Scientist: The target is a molybdate-binding periplasmic protein from Pirellulaceae: MIVFESKHVLHWSIWVLTLAALLPGCLSKSRSEAPTVVILGAASTKDLLEEIAAAAQKTLDSPTKIEISTGPSHALAQQILSGAPADIYVSANRRWAQAIVDADLASESIHWLANSIVVIVPADSPLQIDRLEDLTSDQVKRVAIAGENVPAGIYSKQALTYYQLWQPLSDSGKIIRGHDVRSTLAYAERGEVDAAIVYATDARLTDSVRVIARFAPASHSPIVYPLVRMRSGSDASEQIYQFFQGSEAQEIAQRYGFQALAFDPEKE

The starting nanobody, numbered sequentially along its chain, is: QVQLQESGGGLVQAGGSLRLSCAASGSNLGQAIFTWYRQAPGKQREWVATMISEIYLYYASSVEGRFTLSRDNAKNTVYLQMNSLKPEDTAVYYCNLEWGLKDYWGQGTQVTVSS

Colleague: The structures and their consequences for binding are all computed, not measured.

Scientist: The first trial is Leu101Gln, in CDR3. The leucine rests against the target's Arg94, Ala97 and Gln98.

Colleague: It is predicted to bind worse, and the model finds no reliable placement. A polar amide probably suits that helical surface less than a hydrophobic side chain.

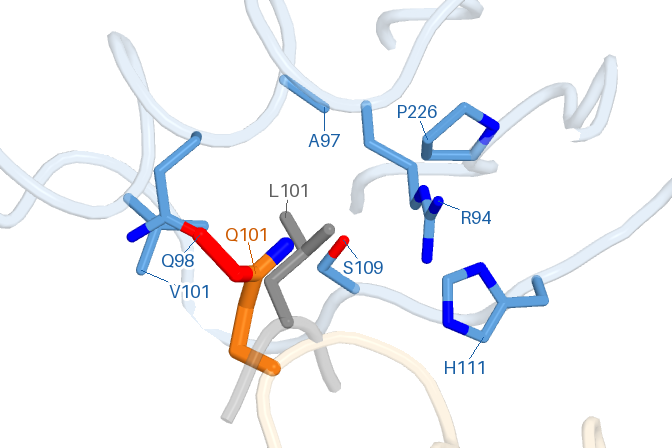
Leu101Gln beside target Arg94, Ala97 and Gln98, with the old side chain gray, the new one orange and target residues blue. Each close-up shows one of several predicted models, with close polar atoms joined by dashes; the discussion ignores those that don't recur across predictions.

Scientist: What about Ile33Leu/Tyr58Glu? In CDR1, Ile33 meets the target's His111 and Val224; in CDR2, Tyr58 lies against its Pro217 and Pro222.

Colleague: That pair is less likely to bind, by the model, and its pose is uncertain. Replacing a ring against prolines with a charge may be costly, but either swap could be responsible.

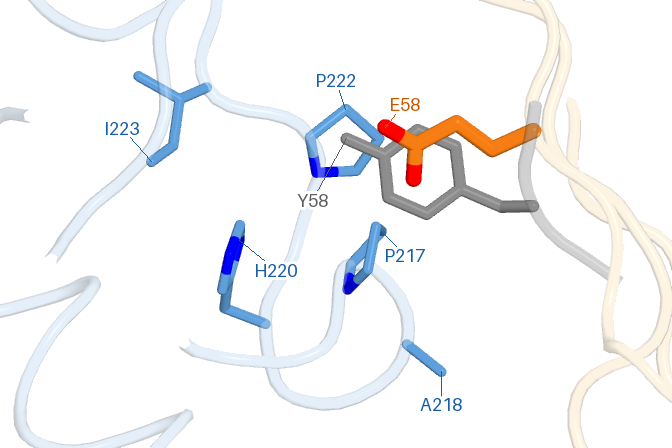
Tyr58Glu near target Pro217 and Pro222.

Scientist: And Gly100Ser/Leu101Pro? Gly100's backbone hydrogen-bonds to the target's Ser109, and Leu101 covers the helix.

Colleague: Together they are predicted to weaken binding, leaving no dependable pose. Proline might distort the loop and sacrifice leucine's packing, though its effect can't be separated from serine's.

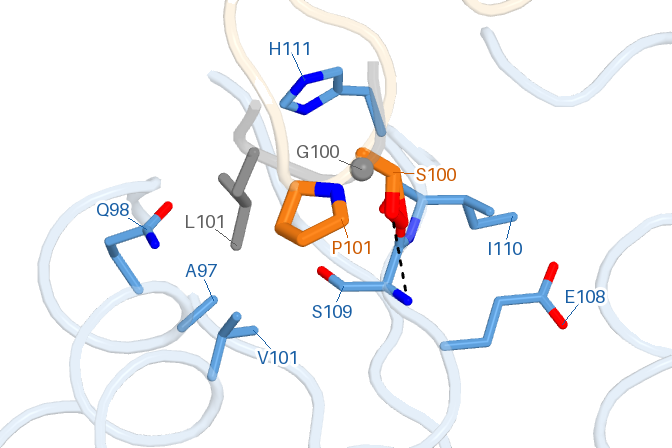
Gly100Ser/Leu101Pro with target Ala97, Gln98 and Ser109.

Scientist: Ser53Ile changes a CDR2 residue touching the target's Gln259.

Colleague: Predicted binding is worse, with no trustworthy placement. Perhaps a bulky, branched side chain lacks room there. The starting design remains the template.

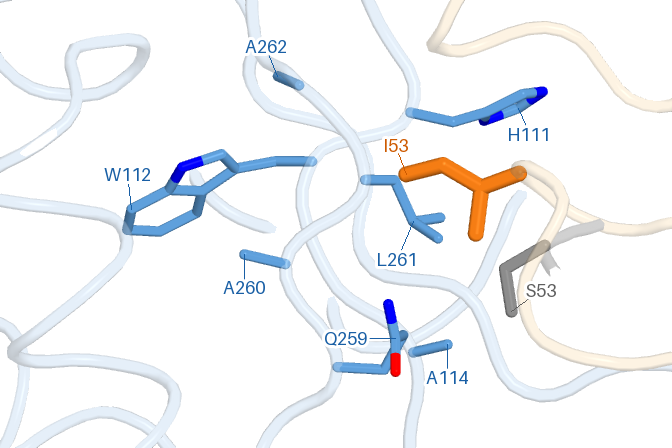
Ser53Ile laid onto the earlier pose, near target Gln259 and Leu261.

Scientist: Next is Asn28Ser/Gly30Arg/Tyr56Leu. In CDR1, Asn28 grazes the target's Phe263 and Asp264, and Gly30 brushes Leu261 and Ala262. CDR2's Tyr56 contacts target Ala114, Asn115 and Gln259.

Colleague: This is predicted to bind better and becomes the template. Ser28 has no lasting contact, Arg30 lies against the target's Phe263, and Leu56 keeps only Gln259. The binder's Tyr58 lets go of Pro222. Arginine's flat, charged tip suits aromatic rings and may help, but three swaps share the result.

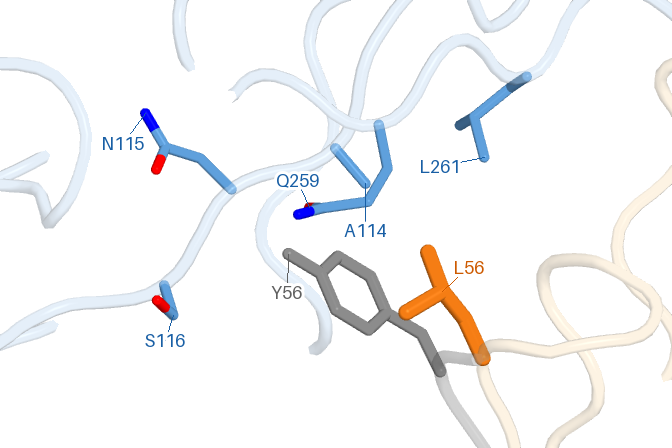
Tyr56Leu with target Ala114, Asn115 and Gln259.

Scientist: How does Ile52Tyr/Leu56Ile fare? CDR2's Ile52 nestles among the target's Pro222, Val224 and Leu261, while Leu56 touches Gln259.

Colleague: It is far less likely to bind, by the model, and lacks a credible pose. Tyrosine may overfill that hydrophobic patch, although the altered branching at 56 could also matter.

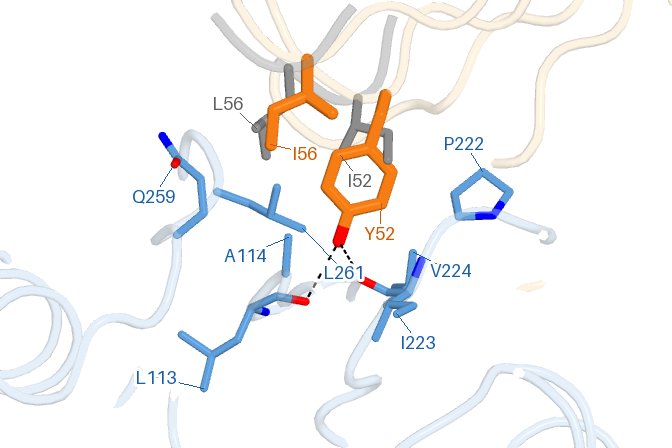
Ile52Tyr/Leu56Ile with target Pro222, Val224, Gln259 and Leu261.

Scientist: Arg30Ser replaces the side chain lying on the target's Phe263.

Colleague: That is predicted to weaken binding. Ser30 holds no stable contact, and Tyr58 regaining the target's Pro222 doesn't compensate. This suggests arginine's reach to Phe263 contributes, so it stays.

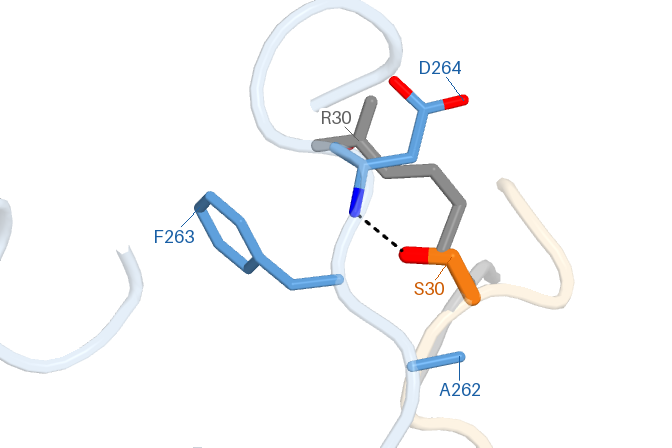
Arg30Ser near target Phe263 and Asp264.

Scientist: What about Tyr58His? Here the tyrosine rests on the target's Pro217.

Colleague: It is predicted to bind much worse, with no reliable pose. Histidine's smaller, more polar ring probably covers proline less well.

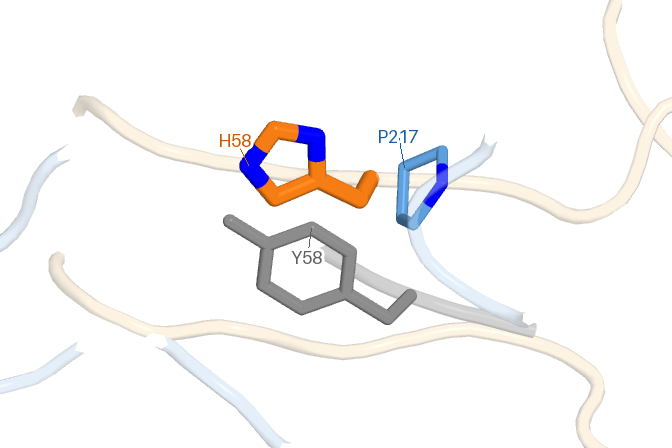
Tyr58His beside target Pro217.

Scientist: Leu101Gln comes up again. In this template, the leucine contacts the target's Arg94, Ala97, Gln98, Val101, Ser109, His111 and Pro226.

Colleague: Predicted binding weakens sharply, and the placement is again uncertain. Leucine appears to fill a pocket between helix and strands, where glutamine would bury a polar group.

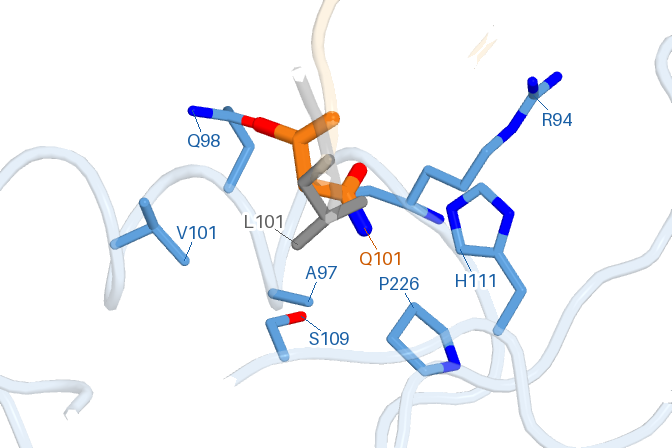
Leu101Gln among target Ala97, Val101, His111 and Pro226.

Scientist: And Ile52Gln/Tyr58Trp? Ile52 sits on the target's Pro222, Val224 and Leu261, and Tyr58 on Pro217.

Colleague: The model rates this far less likely to bind and can't place it with confidence. Glutamine may be too polar for its patch, tryptophan too large, or both.

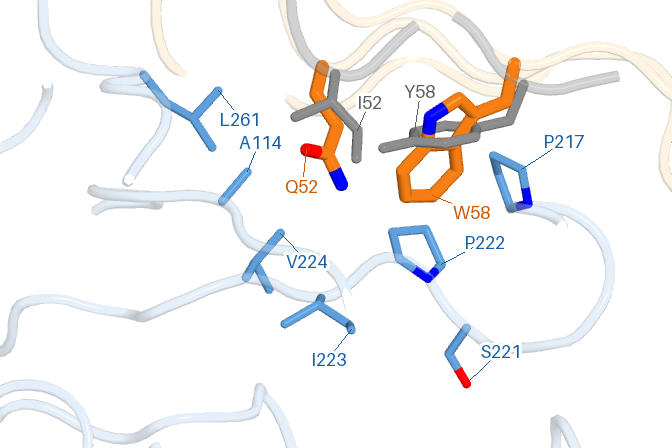
Ile52Gln/Tyr58Trp with target Pro217, Pro222, Val224 and Leu261.

Scientist: Ile52Thr/Glu98His changes that same isoleucine, plus a CDR3 glutamate that forms a salt bridge with the target's Arg94 and both packs against and hydrogen-bonds to His111.

Colleague: It is predicted to bind far worse, without a dependable pose, so the template stands. Threonine offers less hydrophobic surface and histidine lacks the negative charge; either could explain it.

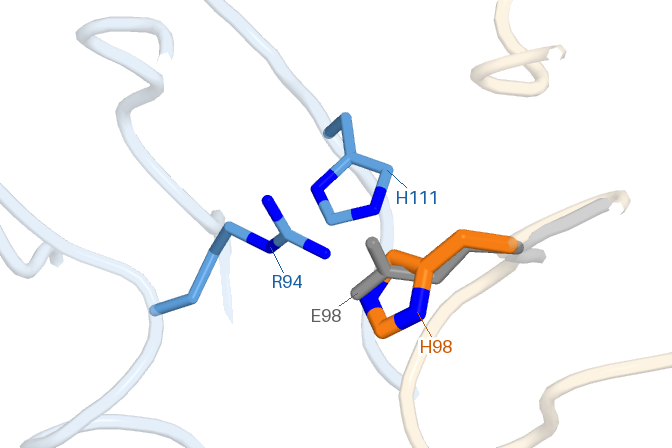
Glu98His laid onto the earlier pose, with target Arg94 and His111.

Scientist: Then Gly100Leu/Lys102Arg, both in CDR3. Gly100 has its backbone hydrogen bond to the target's Ser109, and Lys102 has no consistent partner.

Colleague: The pair is predicted to strengthen binding and becomes the template. The pose shifts. Leu100 makes backbone hydrogen bonds to the target's Arg94 and His111 and packs against Arg94, Ala97, Gln98, Val101 and Pro226. Arg102 just brushes target Gln98 and Val101.

Elsewhere, the binder's Gln31 gains a backbone hydrogen bond to His111, Ile33 reaches Pro222 and Trp99 meets Ser109, while Leu101 leaves Ala97. Leu100 seems to take over Leu101's pocket, though neither swap is isolated.

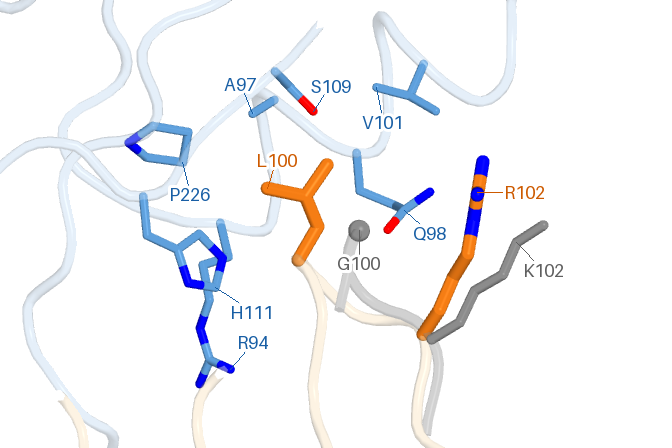
Gly100Leu/Lys102Arg, with the old binder laid onto the new pose, near target Arg94, Val101 and Pro226.

Scientist: What does Gln31Gly do? This CDR1 glutamine lies against the target's Ile110 and has that backbone bond to His111.

Colleague: It is much less likely to bind, by the model. The pose moves again. Gly31 keeps the His111 bond and adds one to the target's Leu261 backbone, but loses Ile110. The binder's Ile33 leaves Pro222, and Trp99 leaves Ser109 and Ile110. Its Arg30 and Glu98 gain hydrogen bonds to Gln245 and His111 respectively, and Ile52 gains Val224. These apparently can't offset the lost packing or glycine's flexibility, so Gln31 stays.

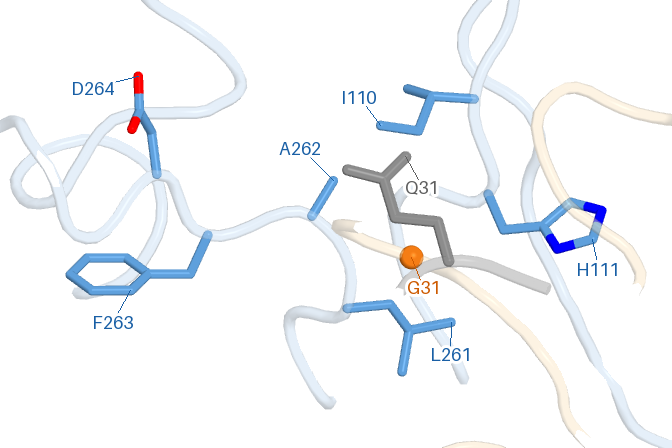
Gln31Gly near target Ile110, His111 and Leu261.

Scientist: Glu98Asp shortens the side chain forming the salt bridge with the target's Arg94.

Colleague: Binding is predicted to be better, and this becomes the template. Asp98 keeps the bridge, packs against the target's Arg94 and His111, and hydrogen-bonds to His111. The binder's Leu101 regains Ala97 and gains a backbone bond to Arg94, while Ile52 meets Val224. The contacts from Gln31 to His111, Ile33 to Pro222 and Trp99 to Ser109 disappear. The shorter acid may fit more snugly between its partners.

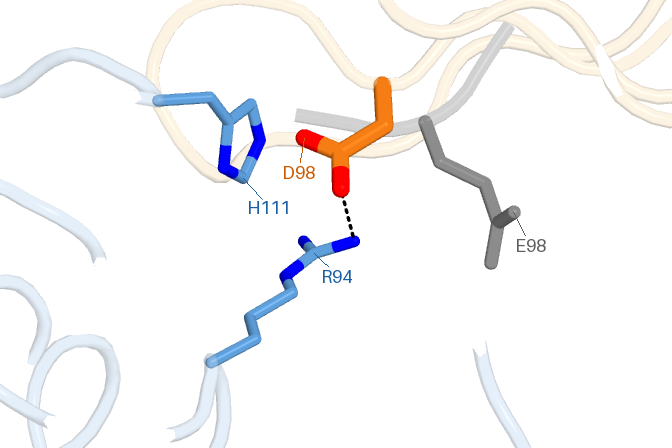
Glu98Asp with target Arg94 and His111.

Scientist: And Leu100Lys? In this template, the leucine only skims the target's Ser109 and Ile110.

Colleague: That is more likely to bind, by the model, and is kept. Lys100 hydrogen-bonds through its backbone to the target's Ser109. Glycine did that too, so the contacts don't explain why lysine is favored.

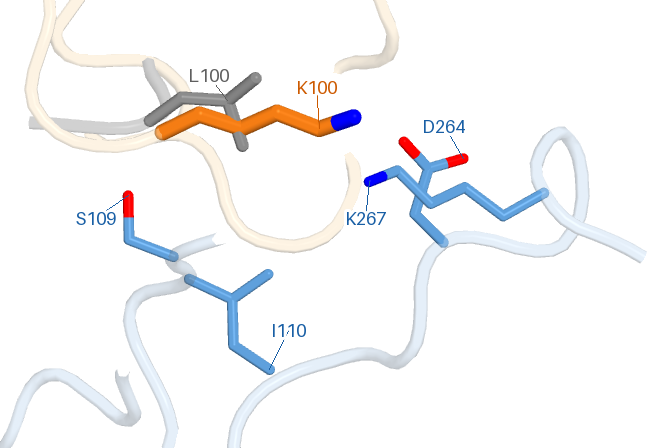
Leu100Lys near target Ser109, Ile110 and Asp264.

Scientist: Which design comes out best overall?

Colleague: That one, carrying Asn28Ser/Gly30Arg/Tyr56Leu/Glu98Asp/Gly100Lys/Lys102Arg. It is predicted to bind far better than the start, with a confidently modelled interface: QVQLQESGGGLVQAGGSLRLSCAASGSSLRQAIFTWYRQAPGKQREWVATMISEILLYYASSVEGRFTLSRDNAKNTVYLQMNSLKPEDTAVYYCNLDWKLRDYWGQGTQVTVSS

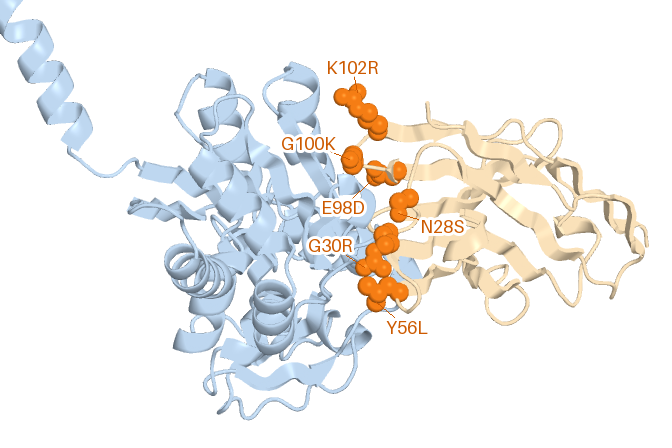
The final complex, target pale blue and binder pale orange, with side chains that differ from the start as orange spheres.

Scientist: So what does this target want from a binder?

Colleague: In CDR3, the predictions favor leucine at 101, in the pocket lined by the target's Ala97, Val101 and Pro226, and a short acid at 98, facing Arg94 and His111. The binder's Asp103 also pairs with Arg94. At 100, lysine is favored over leucine once Asp98 is present.

In CDR1, they favor Arg30 reaching the target's Phe263 and Gln31 against Ile110. In CDR2, they favor a small residue at 53 and tyrosine at 58, over the target's prolines. Ile33 and Ile52 supply hydrophobic packing around target Val224, although neither was swapped alone.

The predictions argue against glutamine at 101, histidine at 58, isoleucine at 53, and trimming away the side chains at 30 or 31.